The target is a nucleotidyltransferase domain-containing protein from Bacillota.

Target sequence: MSKEVVQVRILELNHILEELRSALCHIFGNKLNHIWLYGSYARGDNDEESDLDILALVDLSKNELAAYRREVSDLSSELDLQYGVLLSIKLQDTETFHRYSDSLPFFQNVIKEGISIV

Starting minibinder: NKFKEAIEEMISILRKHVDDPEIVESKTNELYEAAASGNEEDAWDVFNETLDAIDDYLEKKKQ

The two are predicted to dock like this:
């Protein structure tokens, strides 16, 4: 894959990811701990049917996170429509993520293959 | 597809840490039902509820 093609792909994703980061920061404020891009987009083997996989780590309890489900779902739908992507945002409490990050392969793969969006 | 793998991995972790067969069977059924529903958000909730169940079980064993 040429440098020019890789740069174009990064720039296209960068607009989506920047807007996503800003929106999540607006929703969660200082409770937003981290945002991971994972899955095929993070590996670079995505195709047109691939989900844009996001794991947002938030310093809230699972019960508190449930209250944000609709707002995050609405955000996901808006970005999907605007950019023609299949955005998949999972909300995860930071405490549980770190507790199981060494034993659960799903979380291990997020850390191993994911890209931090900050 | 990828999340289905995560469900199977969760069941393996559940069986590894929880000796109570009623808990294991109940959570395993919930995980499979959620995966079959096609509702990813519900499946993610059951995934996390299963982690809570493992934590609660292990905490009770310490006491």
């Amino acid at each position: 894959m040429s440098k020019e093609v890789v740069q174009v792909r990064i720039l296209e994703l960068n607009h989506i990811l920047e807007e996503l980061r800003s929106a999540l920061c607006h929703i969660f404020g200082n409770k937003l701990n981290h945002i991971w891009l994972y899955g095929s987009y993070a590996r670079g083997d995505n195709d047109e049917e691939s989900d844009l996989d996001i794991l947002a780590l938030v310093d809230l309890s699972k019960n508190e996170l449930a209250a944000y489900r609709r707002e995050v779902s609405d955000l996901s739908s808006e970005l999907d429509l605007q950019y023609g992507v299949l955005l998949s945002i999972k909300l995860q409490d930071t405490e549980t993520f770190h507790r199981y990050s060494d034993s659960l392969p799903f979380f291990q793969n997020v850390i191993k293959e994911g890209i931090s969006i900050v | 597809n990828k999340f289905k793998e995560a469900i199977e991995e969760m069941i393996s972790i559940l069986r590894k840490h929880v000796d109570d067969p009623e808990i294991v069977e109940s959570k395993t059924n919930e995980l499979y039902e959620a995966a079959a529903s096609g509702n990813e958000e519900d499946a993610w909730d059951v995934f996390n509820e299963t982690l809570d169940a493992i934590d609660d079980y292990l905490e009770k064993k310490k006491q």

All structures and effects on binding described here are computed predictions, not measurements.

## Variant 1: D55E

Q: What happens when D55E lengthens an acidic side chain in the binder's third helix?

A: The substitution is predicted to weaken binding, so D55 stays. Like aspartate, glutamate forms a salt bridge with target R99 and hydrogen-bonds to target Y100 while resting against it. Elsewhere, binder D42 gains a salt bridge with target R69, but binder M10 and W44 lose touch with target L104 and Q92, respectively. Fitting a longer side chain to the same partners may disturb the surrounding packing.

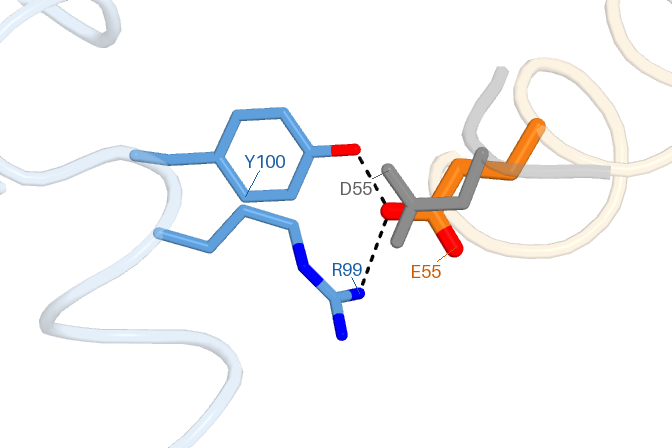
D55E is shown beside target R99 and Y100, with the old side chain in gray, the new one in orange and target residues in blue. These views use one predicted model apiece and draw its polar contacts as dashes; only those that persist from model to model count as bonds in the text.

## Variant 2: E40W

Q: How does E40W, which trades a charge for a large aromatic group in helix 3, affect the complex?

A: It is predicted to destabilize the complex and is dropped. Binder E40 sits near the like-charged target D51, but it also hydrogen-bonds to target S88 and forms a salt bridge with target K90. Tryptophan merely lies against K90, while binder F3 loses that lysine and binder A6 loses target F106. These losses probably outweigh any relief from charge repulsion.

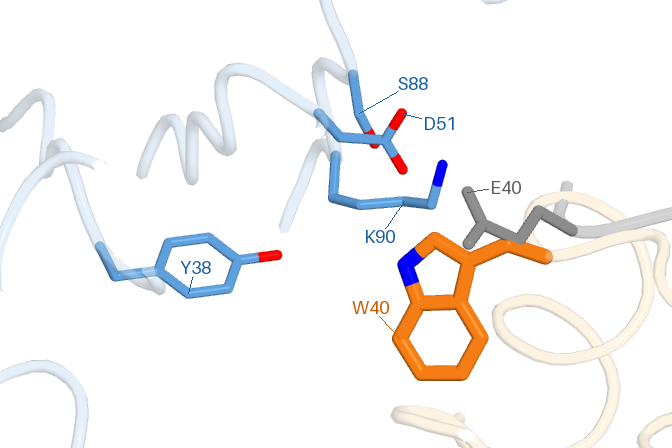
E40W is shown with target Y38, D51, S88 and K90.

## Variant 3: L51F

Q: What does L51F do by replacing a branched hydrophobic side chain with a ring in helix 3?

A: This substitution is predicted to strengthen binding, and the variant becomes the best design so far. Phenylalanine keeps leucine's contacts with target T96, Y100 and L104 and also reaches target F107. The hydrogen bond from this position's backbone to Y100 disappears, as do the contacts of binder M10 with L104 and binder W44 with F107. The broad ring seems to fill this largely hydrophobic patch well enough to repay those costs.

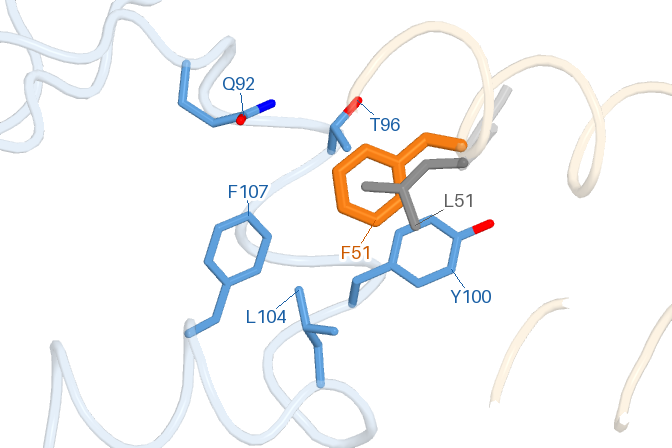
L51F appears among target Q92, T96, Y100, L104 and F107.

## Variant 4: D45V

Q: With F51 in place, what follows when D45V removes a negative charge from helix 3?

A: D45V is predicted to boost binding and is carried forward with L51F. Binder D45 forms a salt bridge with target R69, whereas valine only grazes that arginine, so the contacts do not explain the gain. One possibility is that burying aspartate, which must shed bound water, costs more here than its salt bridge returns.

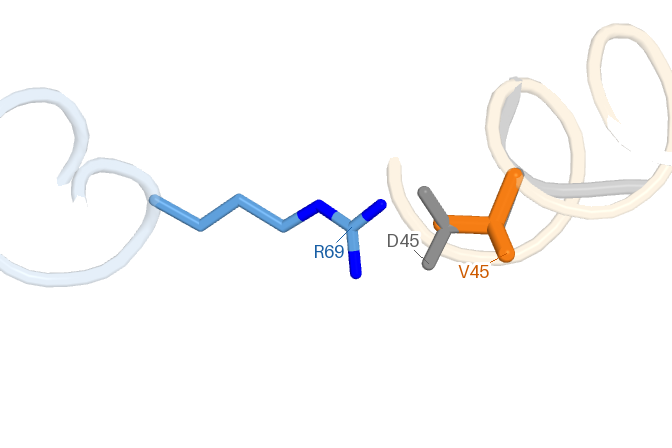
D45V is shown next to target R69.

## Variant 5: F51Y

Q: F51Y adds a hydroxyl to the binder's new ring. What difference does that make?

A: It is predicted to destabilize the complex severely, so F51 remains. Tyrosine hydrogen-bonds to target Y100 and lies against it and target K62, but gives up target T96, L104 and F107. The whole binder moves: its K2 meets target D102 and S103, while its F3, A6 and E9 lose their packing against target K90, F106 and P105. The hydrophobic patch probably accommodates a polar hydroxyl poorly.

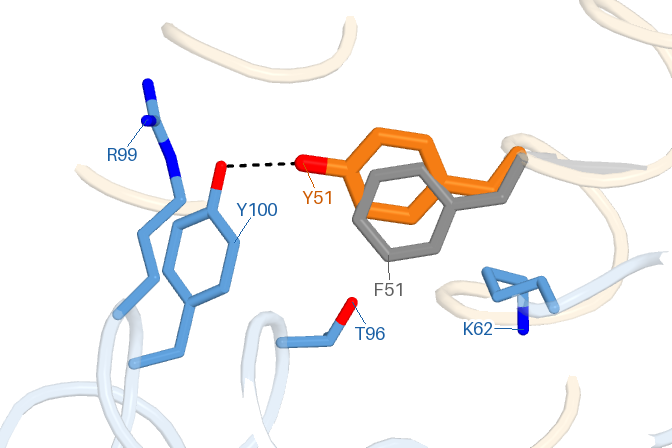
F51Y is shown with target K62, T96, R99 and Y100, with the old binder laid onto the new pose.

## Variant 6: E41D

Q: Does shortening an acidic side chain in helix 3 with E41D matter?

A: Predicted binding is essentially unchanged, and E41 is retained. Although binder E41 forms a salt bridge with target R69 in the starting design, it only brushes that residue in the best design so far. Aspartate carries the same charge and makes similarly faint contact.

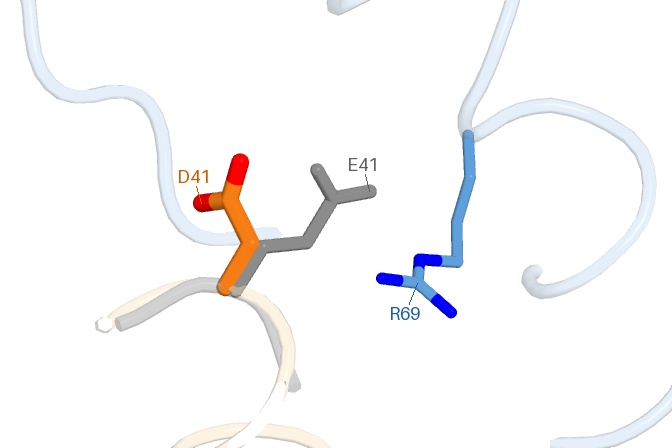
E41D appears beside target R69.

## Variant 7: E9Q

Q: What is the effect of E9Q, which turns an acid into an amide in the binder's first helix?

A: The complex is predicted to be about as stable as before, so E9 stays. Both side chains rest against target P105 and hydrogen-bond to the backbone of target F106. This suggests that reach and hydrogen bonding count for more here than the negative charge.

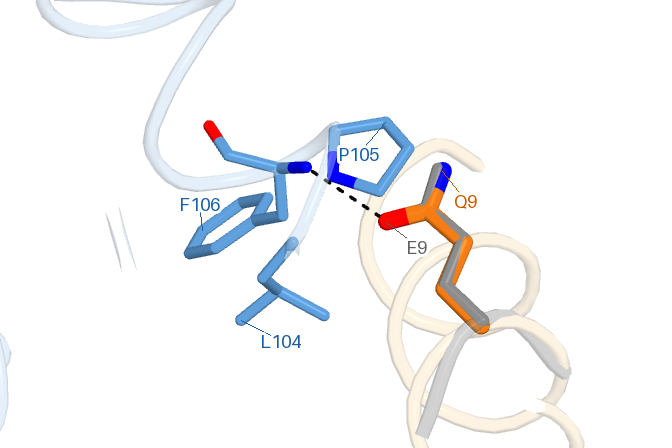
E9Q is shown alongside target L104, P105 and F106.

## Variant 8: N48Q

Q: How does the design respond when N48Q extends an amide side chain in helix 3?

A: Binding is predicted to hold steady, and the substitution is not adopted. Glutamine reproduces asparagine's contact with target K62 and its hydrogen bond to target Q92. There appears to be room for the extra carbon, but no reward for it.

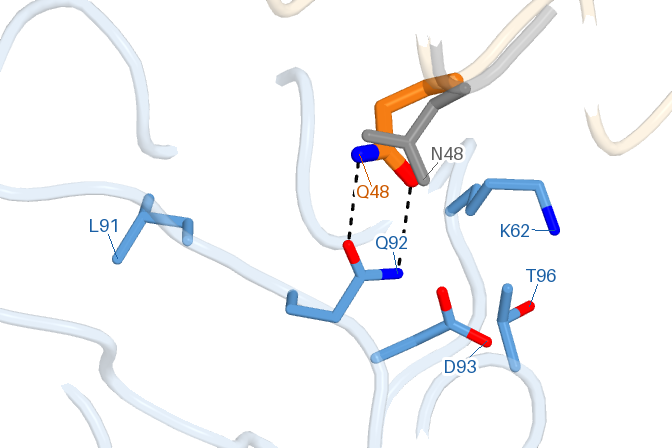
N48Q is shown with target K62, L91, Q92, D93 and T96.

## Variant 9: A6I

Q: What comes of adding hydrophobic bulk to helix 1 with A6I?

A: Little change in binding is predicted, and A6 remains. Alanine already touches the ring of target F106, and isoleucine meets the same ring without finding another partner. A methyl group seems sufficient for this contact.

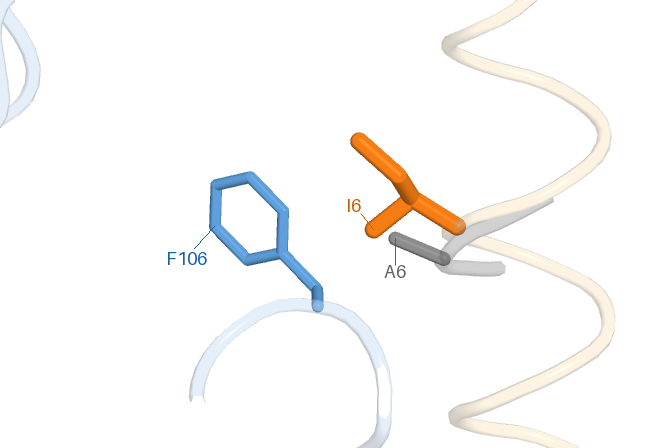
A6I appears next to target F106.

## Variant 10: K2D

Q: K2D reverses a charge at the start of helix 1. How does the complex fare?

A: Its predicted stability hardly moves, so K2 is kept. Binder K2 lies near the similarly positive target R43. Aspartate removes that pairing but finds no lasting partner, while binder W44 regains contact with target F107. The repulsion may be mild to begin with, perhaps because water screens the charges.

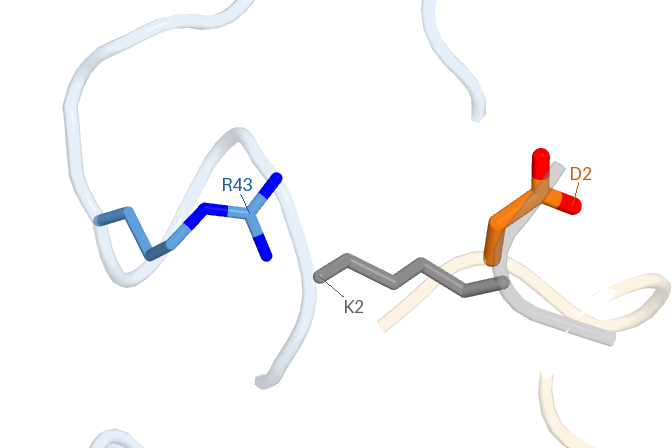
K2D is shown with target R43.

## Variant 11: M10Y

Q: What happens when M10Y swaps a flexible side chain in helix 1 for a rigid ring?

A: The substitution is predicted to diminish binding sharply and is discarded. Binder M10 only skims target L104, while tyrosine sits firmly against it. New contacts also form between binder K2, I13 and W44 and target D51, Y100 and L55, respectively. However, binder A6, F47 and N48 lose their packing against target F106, L104 and K62. The ring may crowd its neighbors, improving its own contact at the expense of the wider fit.

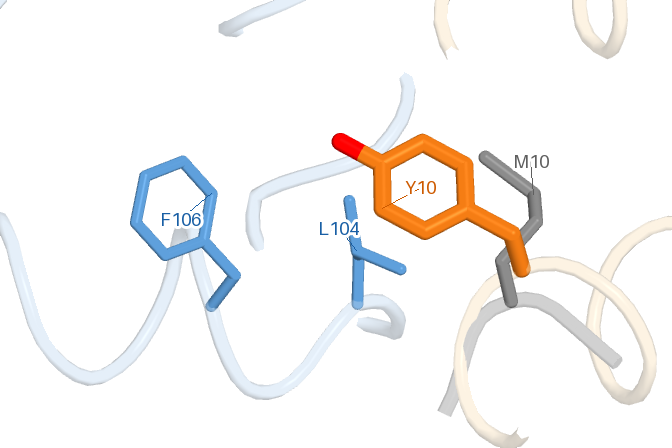
M10Y is shown beside target L104 and F106.

## Variant 12: E9V

Q: How does E9V, which puts a short, nonpolar side chain in helix 1, play out?

A: It is predicted to weaken binding greatly, and E9 stays. The binder can no longer be placed reliably on the target, so valine's contacts are uncertain. Its side chain cannot make glutamate's hydrogen bond to the backbone of target F106. Since glutamine keeps that bond and is tolerated, the bond may help anchor helix 1.

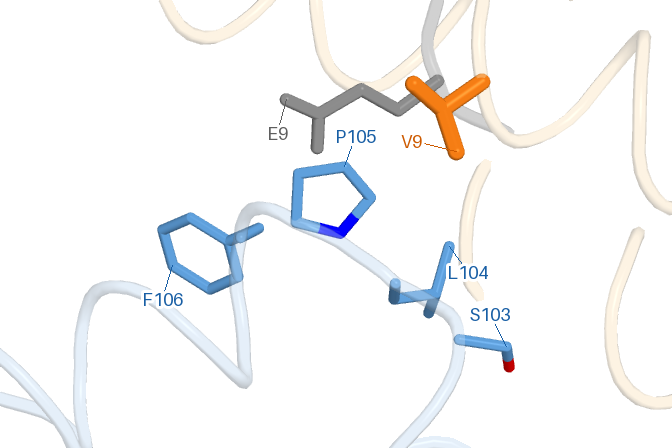
E9V appears with target S103, L104, P105 and F106.

## Variant 13: H17R

Q: Farther along helix 1, what does H17R do by introducing a long, positive side chain?

A: H17R is predicted to stabilize the complex, and it joins L51F and D45V in the best design so far. Histidine has no consistent contact with the target, whereas arginine hydrogen-bonds to target S103. Its greater reach likely lets it extend the interface while leaving the existing contacts intact.

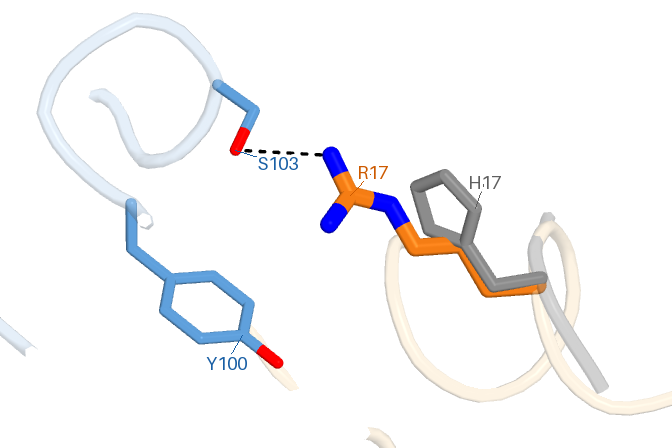
H17R is shown near target Y100 and S103.

## Variant 14: E9Q with R17

Q: What does E9Q do now that the same binder helix carries R17?

A: Once again, predicted binding stays about level, and E9 is retained. Glutamine preserves the contact with target P105 and the hydrogen bond to the backbone of target F106. A salt bridge also appears between binder K2 and target D53, with no evident net benefit.

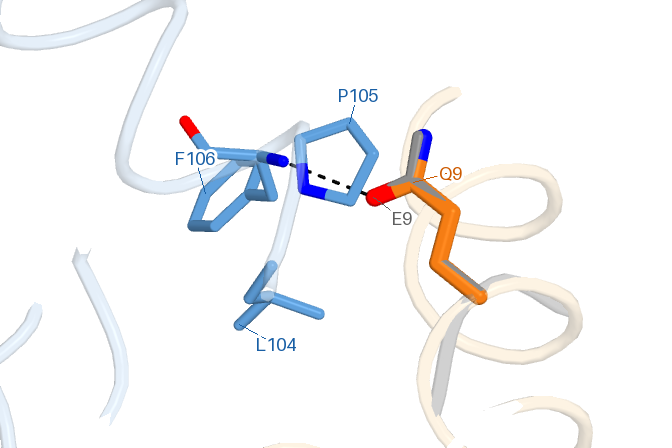
E9Q is drawn with target L104, P105 and F106.

## Variant 15: N48Q with R17

Q: And how does N48Q behave in the binder that carries R17?

A: It is predicted to neither strengthen nor weaken binding appreciably, so N48 stays. Either amide touches target K62 and hydrogen-bonds to target Q92. Binder W44 gains contact with target L55 and Q92, while binder E41 and D42 lose the salt bridges they make with target R69 in the best design so far. These changes may roughly cancel.

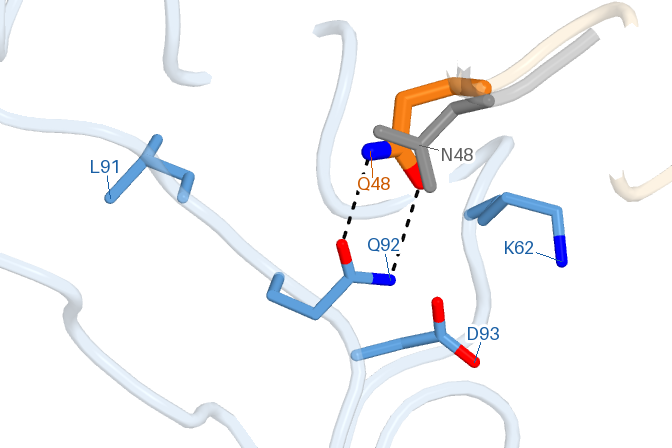
N48Q appears among target K62, L91, Q92 and D93.

## Variant 16: N1S

Q: Does N1S, in the loop at the binder's amino terminus, make a difference?

A: The predicted effect on binding is negligible, and N1 remains. Neither asparagine nor serine makes sustained contact with the target, which probably leaves this position little influence on the interface.

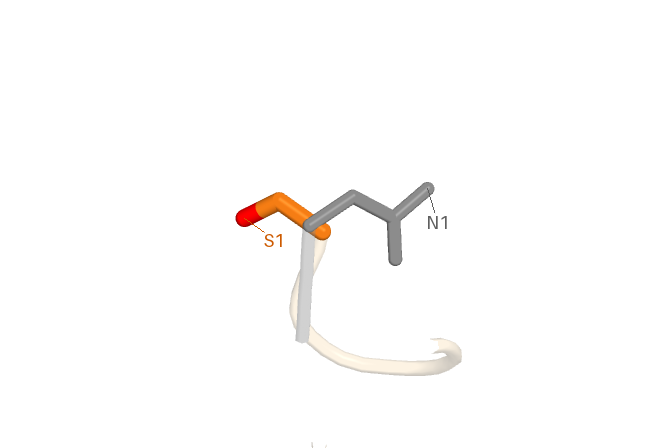
N1S is shown with no target residue close enough to draw.

## Variant 17: E41Y

Q: What results when E41Y replaces an acid in helix 3 with an aromatic side chain?

A: E41Y is predicted to destabilize the complex substantially and is not kept. Binder E41 lies against target R69 and forms a salt bridge with it, but tyrosine meets target K90 instead, and the binder settles into a different position. Binder K2 now pairs with target D102, binder F3 moves from target K90 to L104, and binder A6 and E9 lose their packing against target F106 and P105. Because aspartate is tolerated in an earlier variant, lost charge, added bulk or both may be responsible.

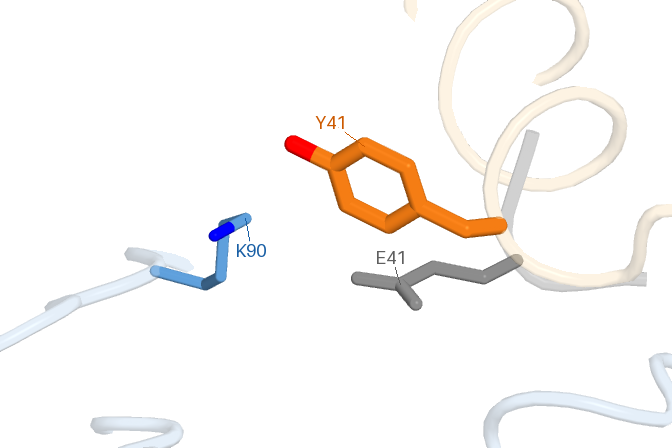
E41Y is shown with target K90, with the old binder laid onto the new pose.

## What this target wants from a binder

The best design overall combines H17R, D45V and L51F, which together are predicted to strengthen binding greatly over the starting design. Its interface is modelled with confidence.

Final sequence: NKFKEAIEEMISILRKRVDDPEIVESKTNELYEAAASGNEEDAWVVFNETFDAIDDYLEKKKQ

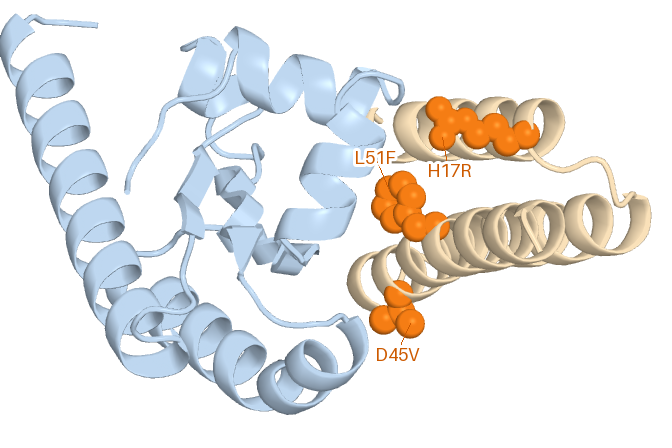
The whole final complex shows the target in pale blue and the binder in pale orange, with side chains that differ from the start as orange spheres.

The predictions favor a hydrophobic center on the binder's third helix. Position 51 does best with phenylalanine, which meets target T96, Y100, L104 and F107. Binder F47 also touches L104, and binder W44 lies against target K90, F106 and F107 while hydrogen-bonding to the backbone of target L91. Neither is substituted here, so their importance is inferred from contacts alone.

Around that center, the modelled interface matches acids to the target's positive residues: binder E40 with K90, E41 and D42 with R69, D52 with K62, and D55 with R99. Aspartate is preferred over glutamate at 55. Not every salt bridge pays, however, since valine outperforms aspartate at 45. For hydrogen bonds, the predictions favor glutamate or glutamine at binder position 9 for the target F106 backbone, arginine at 17 for target S103, and either amide at 48 for target Q92.

The predictions argue against tyrosine at binder positions 10, 41 and 51, tryptophan at 40 and valine at 9. They favor added bulk where a nonpolar ring fits the hydrophobic patch, and added reach where it supplies a hydrogen bond without displacing the rest of the interface.